# Designing an antibody Fv against an archaeal LysR family regulator

The target is an archaeal transcriptional regulator of the LysR family, possibly just one domain of it.

Target sequence: MKLKPKFKLWLEMDGKPIIGEGKADLLMEIYETGSLSAAARNLNISYRHAHEMVSELNERCGMEIIATEVGGASGGGTRLTKKGRKLVESYLAMKDGLENWLESQTI

Starting Fv: VH: QVQLVQSGAEVKKPGASVKVSCKASGYTFTIHFITWVRQAPGQGLEWMGWIMAGDGDTNYAQRLQGRVTMTTDTSTSTAYMELRSLRSDDTAVYYCARHHVRASRGGGVQKPPWGQGTLVTVSS VL: DIQMTQSPSSLSASVGDRVTITCRASQSNSYFINWYQQKPGKAPKLLISAIYGRQSGVPSRFSGSGSGTDFTLTISSLQPDDFATYYCQQASLSTATFGQGTKLEIK

Modelled complex:
Amino acid sequence: MKLKPKFKLWLEMDGKPIIGEGKADLLMEIYETGSLSAAARNLNISYRHAHEMVSELNERCGMEIIATEVGGASGGGTRLTKKGRKLVESYLAMKDGLENWLESQTI
Amino acid sequence: QVQLVQSGAEVKKPGASVKVSCKASGYTFTIHFITWVRQAPGQGLEWMGWIMAGDGDTNYAQRLQGRVTMTTDTSTSTAYMELRSLRSDDTAVYYCARHHVRASRGGGVQKPPWGQGTLVTVSS
Amino acid sequence: DIQMTQSPSSLSASVGDRVTITCRASQSNSYFINWYQQKPGKAPKLLISAIYGRQSGVPSRFSGSGSGTDFTLTISSLQPDDFATYYCQQASLSTATFGQGTKLEIK
């Protein structure tokens, strides 16, 4: 029998959950698509739910994680702020480190 | 449809500077990094750095620190890469591209747009 | 900056062969590995993003795998159109470092 270990990871600040896999996926989809609504569709969640996830992130972090870009020749959109990019990269770095550690373990 | 169209080929002397332009269309320019990559004749791809048009944040490859400046003009959706103090080994094709980290989930994956490339030749 | 080391630097193979190209990152971090194909005189073409994600229009004979610091591009049955140079790239919201490339030539 070959068991494959898994884990759930989230980061906390002052005892409150900040970002886990779901929010990290949302932020990366926002980066790749430039749109909160497209990100929500790609993750099969409602726009309202995606908006609540971002609002919760902003509230718990005490900072803006995304920015709304006003339309130009190509229209408006949504980008990650510098702090949002650092936050999601911190999560992904930790997740990658844990995955690598697990793959080095014998069960 | 996303397009990146670069300025034309240039011939420069050692010690000069070059500024290559990259005009973006088909997406909101301020939401993605524009990355710059060069390729010397017969050599591999070398990442030069990126700029986030939305906030002006940049990161340059360590090898090029002090010689490269990346800027944008959001009113024309144009990115610029300036390389100063040119040497003969700066002869290369220079590309701009939208920076992508991973494939988008939930649907089809689009081909990332690269610019057509700009040949910069540095010779005496 | 992260170093990306590809091997082999060049490879001769015949149509129908299975080809494997490897890429090693200098650090085990939260990097997403992309694979590009480049033919002479043309801009690179993205084949695989985020280790496994085959791009639209890319034949199913191309696949990516790997974890930690070791990553692989596999072509299961080489076709004439596949003779090109292949690059791995570490991609993040911070950097986009390429390997040195692997030139795949017809035997």

The site is mostly helical. Target M28, Y31, V88 and L92 offer nonpolar surface, alongside acidic D25, E29, E32, E89 and D96. R79, K82 and R85 form a basic patch, and a glycine-rich loop around S74 follows the strand carrying E69.

Antibody residues are marked VH or VL and numbered sequentially along each chain; unmarked residues belong to the target. All structures and outcomes here are predictions from a structural model, plausible but untested by experiment.

## VH I31->L/R105->K/G106->R and VL N29->D

In the starting design, VH I31 rests against G34, E69 and G77 through R79, while VH R105 pairs with D25 and contacts E29 and L43. VH G106 grazes N42, as VL N29 does D96.

This design scores below the start. The leucine loses G34, the lysine finds no lasting partner, and VH T28 loses much of its hold on the glycine-rich loop. VH R106 settles against N42, apparently too little to compensate.

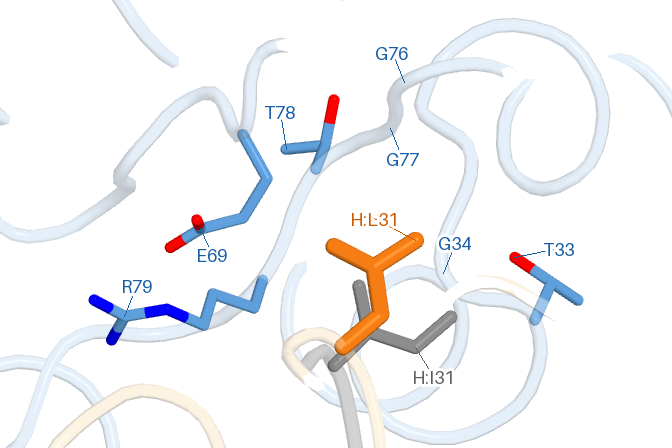
VH I31->L beside target G34, E69 and R79, with the old side chain gray, the new one orange and target residues blue. Here and below, any dashes link polar atoms that lie close in one sampled model; only those that persist from model to model count as bonds in the text.

## VH G26->A/D57->Q

VH G26 brushes S74, and VH D57 forms salt bridges with K82 and R85. The modelled interface deteriorates. Glutamine still lies against K82 but has no charge to pair with it, a likely cost. Contacts from VH T28 and VH T30 also fall away.

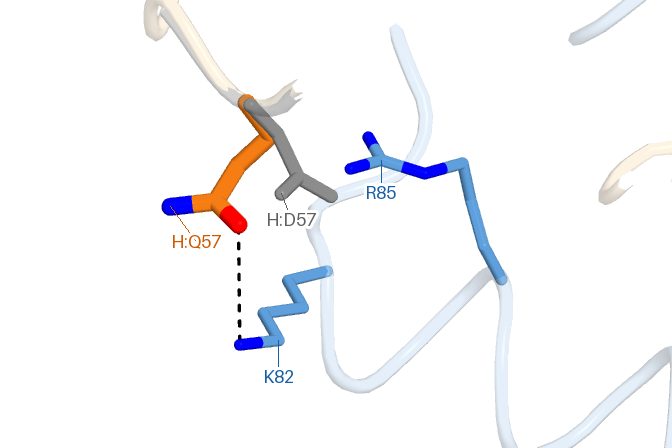
VH D57->Q with target K82 and R85.

## VH T30->K/H100->S and VL S30->E/S92->W

Each original residue makes hydrogen bonds: VH T30 to E69, VH H100 to E32, VL S30 to A93 and D96, and VL S92 to E89. The design scores far below the start and cannot be placed reliably on the target. Glutamate near D96 may be repelled, but the individual effects cannot be separated.

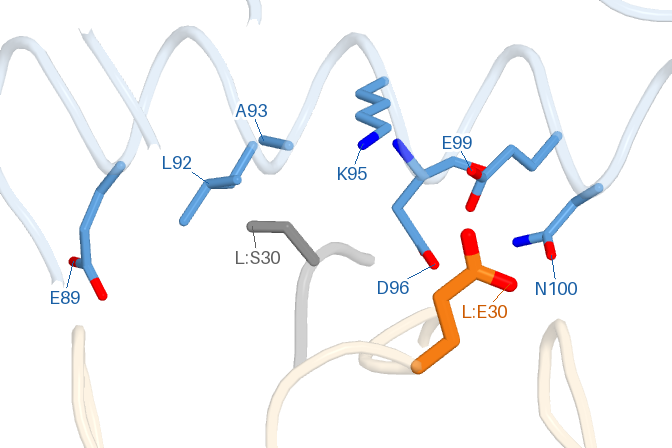
VL S30->E laid onto the earlier pose, near target L92, A93 and D96.

## VL S30->T/F32->L

VL S30 nestles against L92 and A93, and VL F32 just reaches L92. Changing both puts the design below the start. Threonine keeps only the backbone hydrogen bond to D96, and leucine makes no stable contact, suggesting a poorer fit along this helix.

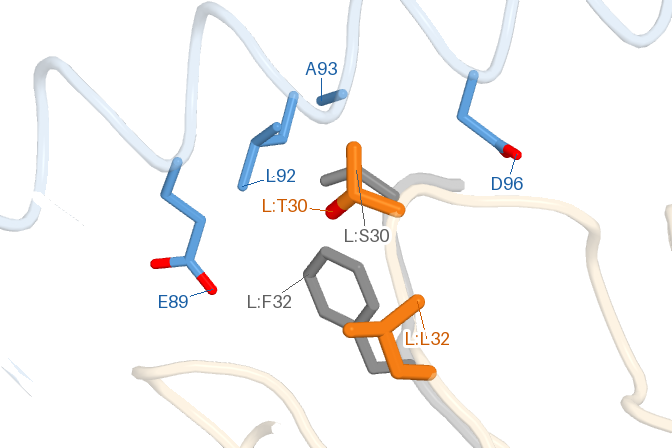
VL S30->T/F32->L beside target L92, A93 and D96.

## VH R102->W and VL I33->L

VH R102 pairs with D25, lies against M28 and bonds through its backbone to E32. VL I33 has no consistent target contact.

The modelled interface improves, and both mutations are carried forward. Tryptophan covers M28, Y31 and V88, while VL L33 stays out of contact. Burying this nonpolar surface probably outweighs the lost salt bridge and neighboring contacts, though the leucine could help indirectly.

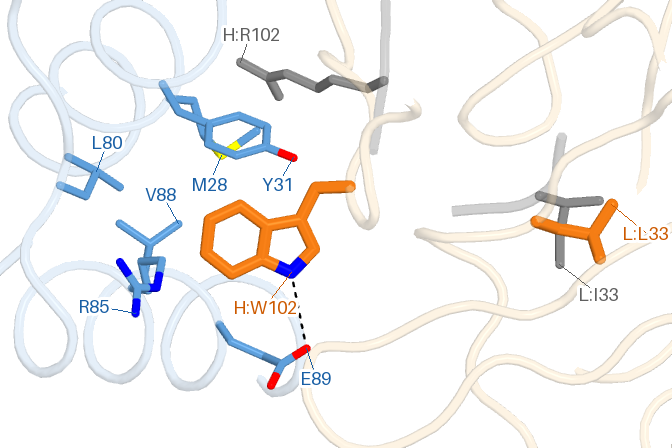
VH R102->W and VL I33->L with target M28, Y31 and V88, the old binder laid onto the new pose.

## VH Y27->F/V101->A/S104->A and VL L93->K

The VH Y27 backbone bonds to S74, VH V101 and VH S104 skim the helix carrying Y31, and VL L93 sits against R85 and E89. The result falls far below the best design so far, with no dependable docked arrangement. Lysine beside R85 is one possible cause, since it brings like charges together.

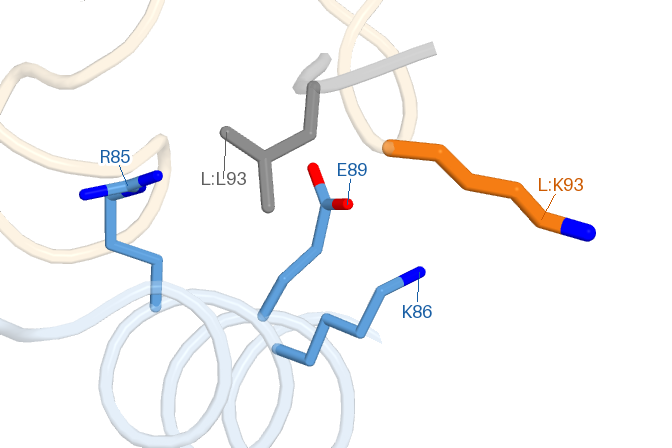
VL L93->K laid onto the earlier pose, near target R85, K86 and E89.

## VH R105->S

In the current model, VH R105 lies near the similarly charged K95. The serine design scores below the best design so far. Serine finds no steady partner, and VL S67 loses its hydrogen bond to E103, although contacts appear elsewhere. These shifts do not clearly explain why removing an apparent repulsion costs anything.

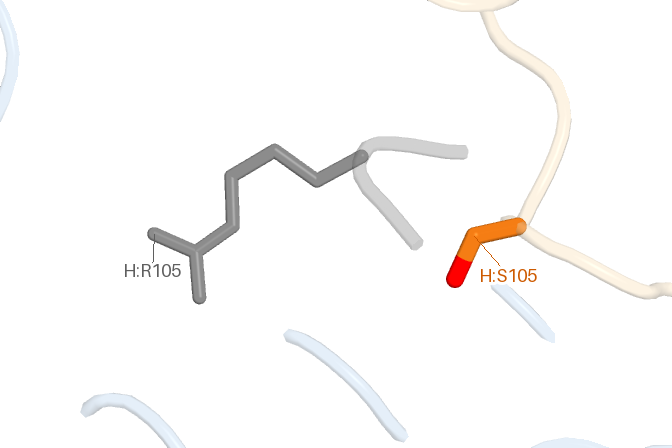
VH R105->S, the old binder laid onto the new pose, with no target residue close enough to draw.

## VH A103->L/R105->P

VH A103 lightly touches M28 and E32, and VH R105 again starts near K95. The design scores about level with the best design so far and is not kept. Neither new residue holds on to the target, and the contacts leave it unclear why this pair is tolerated when serine alone is not.

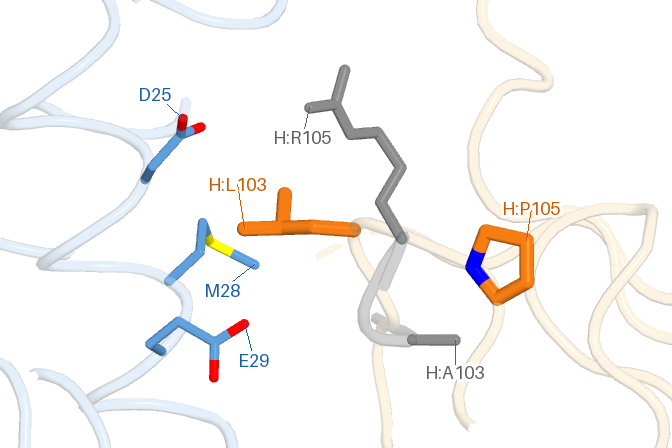
VH A103->L/R105->P near target D25, M28 and E29, the old binder laid onto the new pose.

## VH M52->Y

VH M52 lies against R79 and R85. With tyrosine there, the modelled interface deteriorates. The ring keeps only R85, and VH Y27 and VH T28 lose hydrogen bonds to the S74 loop. The bulkier, stiffer side chain may nudge CDR-H1 out of position.

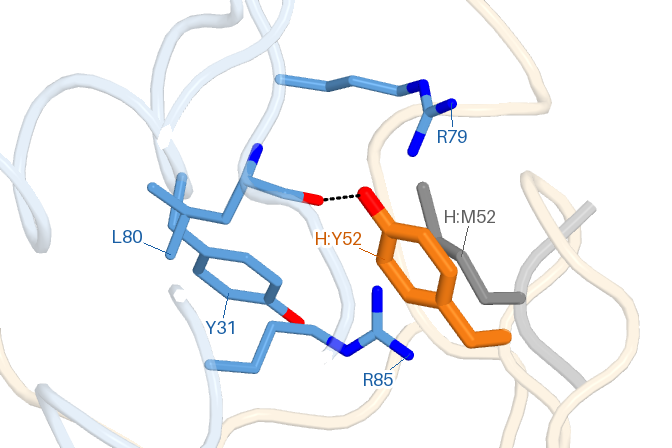
VH M52->Y among target Y31, R79 and R85.

## VH H100->R and VL S28->D

VH H100 now only grazes Y31 and E32, while VL S28 hydrogen-bonds to N100. This pair scores far below the best design so far. Arginine gains a salt bridge to E32, and aspartate touches N100 without the hydrogen bond. That trade hardly explains so large a drop, but it shows that a new salt bridge does not guarantee a better design.

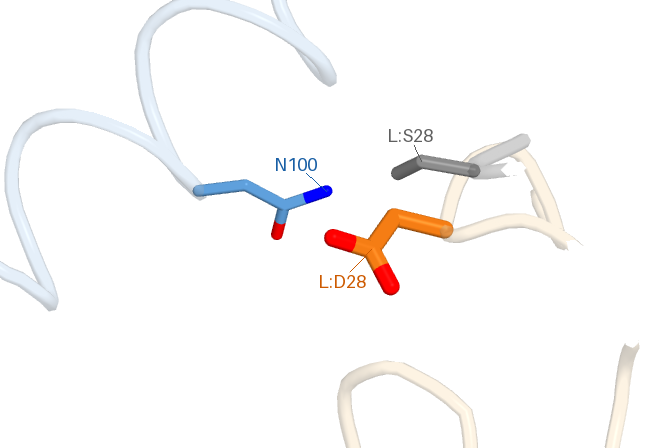
VL S28->D beside target N100.

## VH I31->V

Here VH I31 contacts G34, E69, G77 and R79. Valine scores above the best design so far and is kept. It preserves those contacts and adds T78, while VH H32 comes against T33. A shorter side chain, still branched at the beta carbon, seems to seat more snugly.

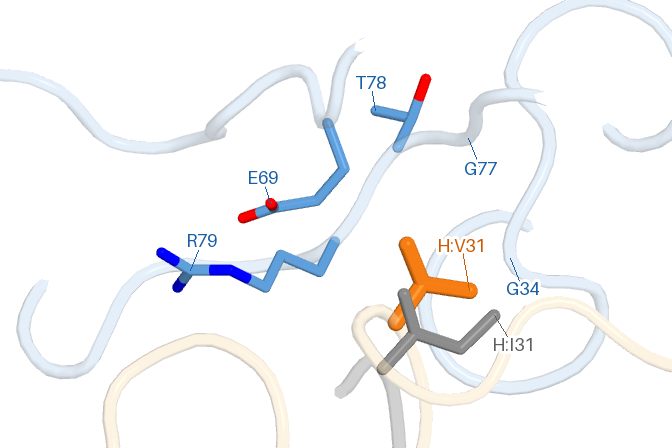
VH I31->V with target G34, E69, G77, T78 and R79.

## VH R105->S and VL Y31->F/F32->I/L93->P

In the updated model, VH R105 engages D25 and E29. VL Y31 hydrogen-bonds to K95 and E99, VL F32 meets L92, and VL L93 spans target M28, Y31, R85 and E89.

The modelled interface deteriorates sharply. The D25 salt bridge disappears, VL F31 and VL I32 disengage, and proline reaches L92 but gives up M28 and R85. The combined loss of polar and nonpolar contacts is the likely cause.

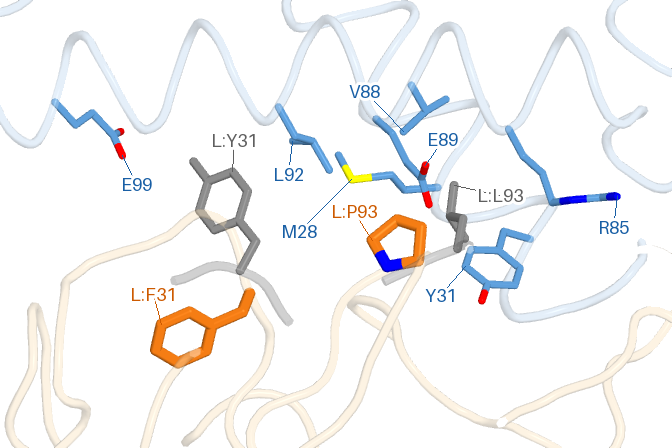
VL Y31->F/L93->P with target M28, Y31, R85, E89, L92 and E99.

## VH Y27->F/V31->T/F33->G and VL N29->I

VH Y27 and VL N29 make glancing contact with S74 and D96, respectively. VH V31 sits by G34, E69 and R79, and VH F33 leans on Y31 and R85.

The design scores above the best design so far, and all its mutations are carried forward. Threonine retains valine's contacts, the VH F27 backbone bonds to S74, and VL I29 remains peripheral. Glycine loses the ring's contacts, but VH M52 and VH H99 now press against target Y31, with the histidine also hydrogen-bonding to it. Removing the ring may make room for them, though no design tests that mutation alone.

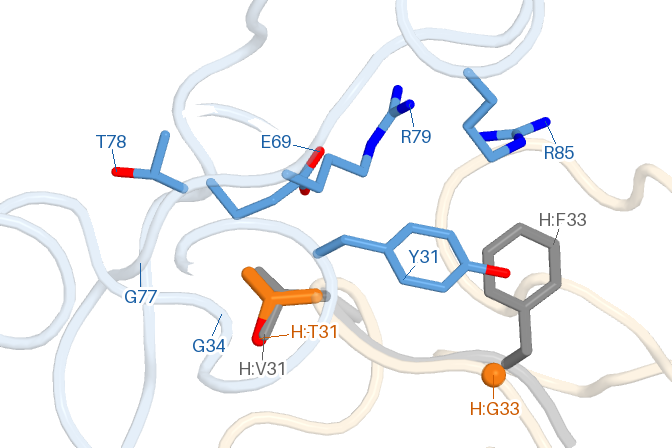
VH V31->T/F33->G with target Y31, G34, E69, R79 and R85.

## VH T28->D/D57->I

VH T28 hydrogen-bonds to the G75 backbone, and VH D57 pairs with K82 and R85. Replacing them leaves the design far below the best design so far. The Fv docks differently, with aspartate brushing K4 and isoleucine out of contact. As with the earlier glutamine, losing the charge of VH D57 probably contributes.

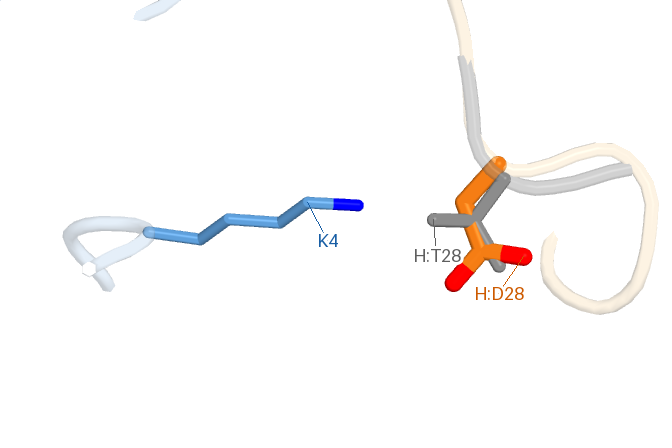
VH T28->D near target K4, the old binder laid onto the new pose.

## VH G26->D/D55->Y

VH G26 sits at the edge of S74, while VH D55 forms salt bridges with R79 and R85. The modelled interface deteriorates severely, and no trustworthy placement emerges. Tyrosine cannot balance those arginines' charge, a plausible reason, although the new aspartate may also matter.

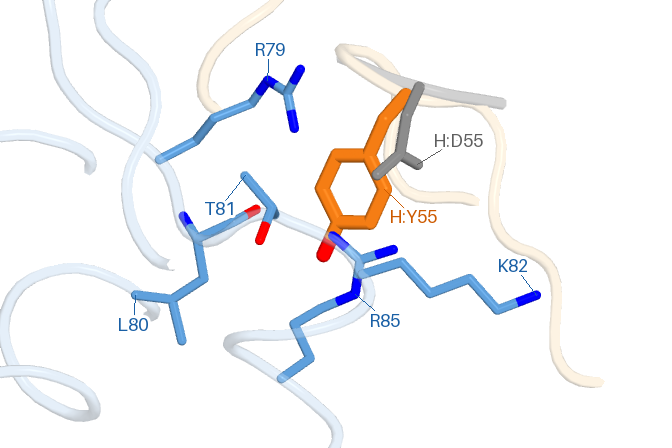
VH D55->Y laid onto the earlier pose, near target R79, K82 and R85.

## What this target wants from a binder

The best design overall carries VH Y27->F/I31->T/F33->G/R102->W and VL N29->I/I33->L. It scores far above the start, with a confidently predicted interface.

Final Fv: VH: QVQLVQSGAEVKKPGASVKVSCKASGFTFTTHGITWVRQAPGQGLEWMGWIMAGDGDTNYAQRLQGRVTMTTDTSTSTAYMELRSLRSDDTAVYYCARHHVWASRGGGVQKPPWGQGTLVTVSS VL: DIQMTQSPSSLSASVGDRVTITCRASQSISYFLNWYQQKPGKAPKLLISAIYGRQSGVPSRFSGSGSGTDFTLTISSLQPDDFATYYCQQASLSTATFGQGTKLEIK

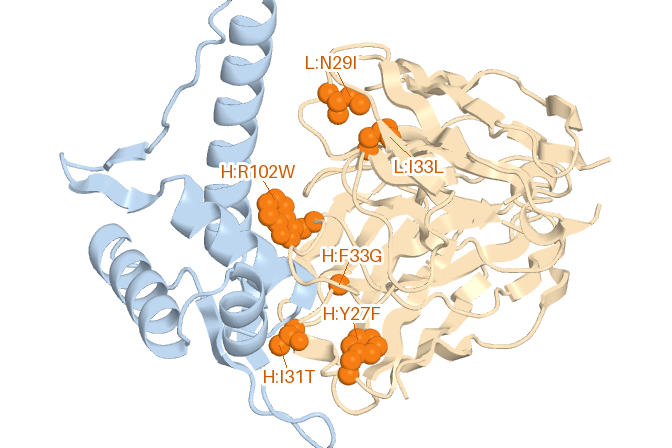
The final complex, with the target pale blue, the binder pale orange and side chains that differ from the start as orange spheres.

The predictions favor acidic side chains at VH 55 and VH 57 facing the basic patch, with flexible VH M52 alongside. At VH 31 they favor a compact, beta-branched residue such as valine or threonine. Around target M28 and Y31 they favor nonpolar cover from VH V101, VH W102 and VL L93, and perhaps a small residue at VH 33 that lets VH H99 approach.

Polar contacts complete the predicted interface: VH T28 with G75, VH H100 with E32, VH W102 and VH S104 with E29, VH R105 with D25, VL S28 with N100, and VL S94 with E89.

The clearest things to avoid are tyrosine at VH 52 and serine at VH 105, each tested alone. Combined mutations also argue, less directly, against removing either CDR-H2 aspartate, putting lysine or proline at VL 93, or replacing the small hydrogen-bonding residues with charged ones.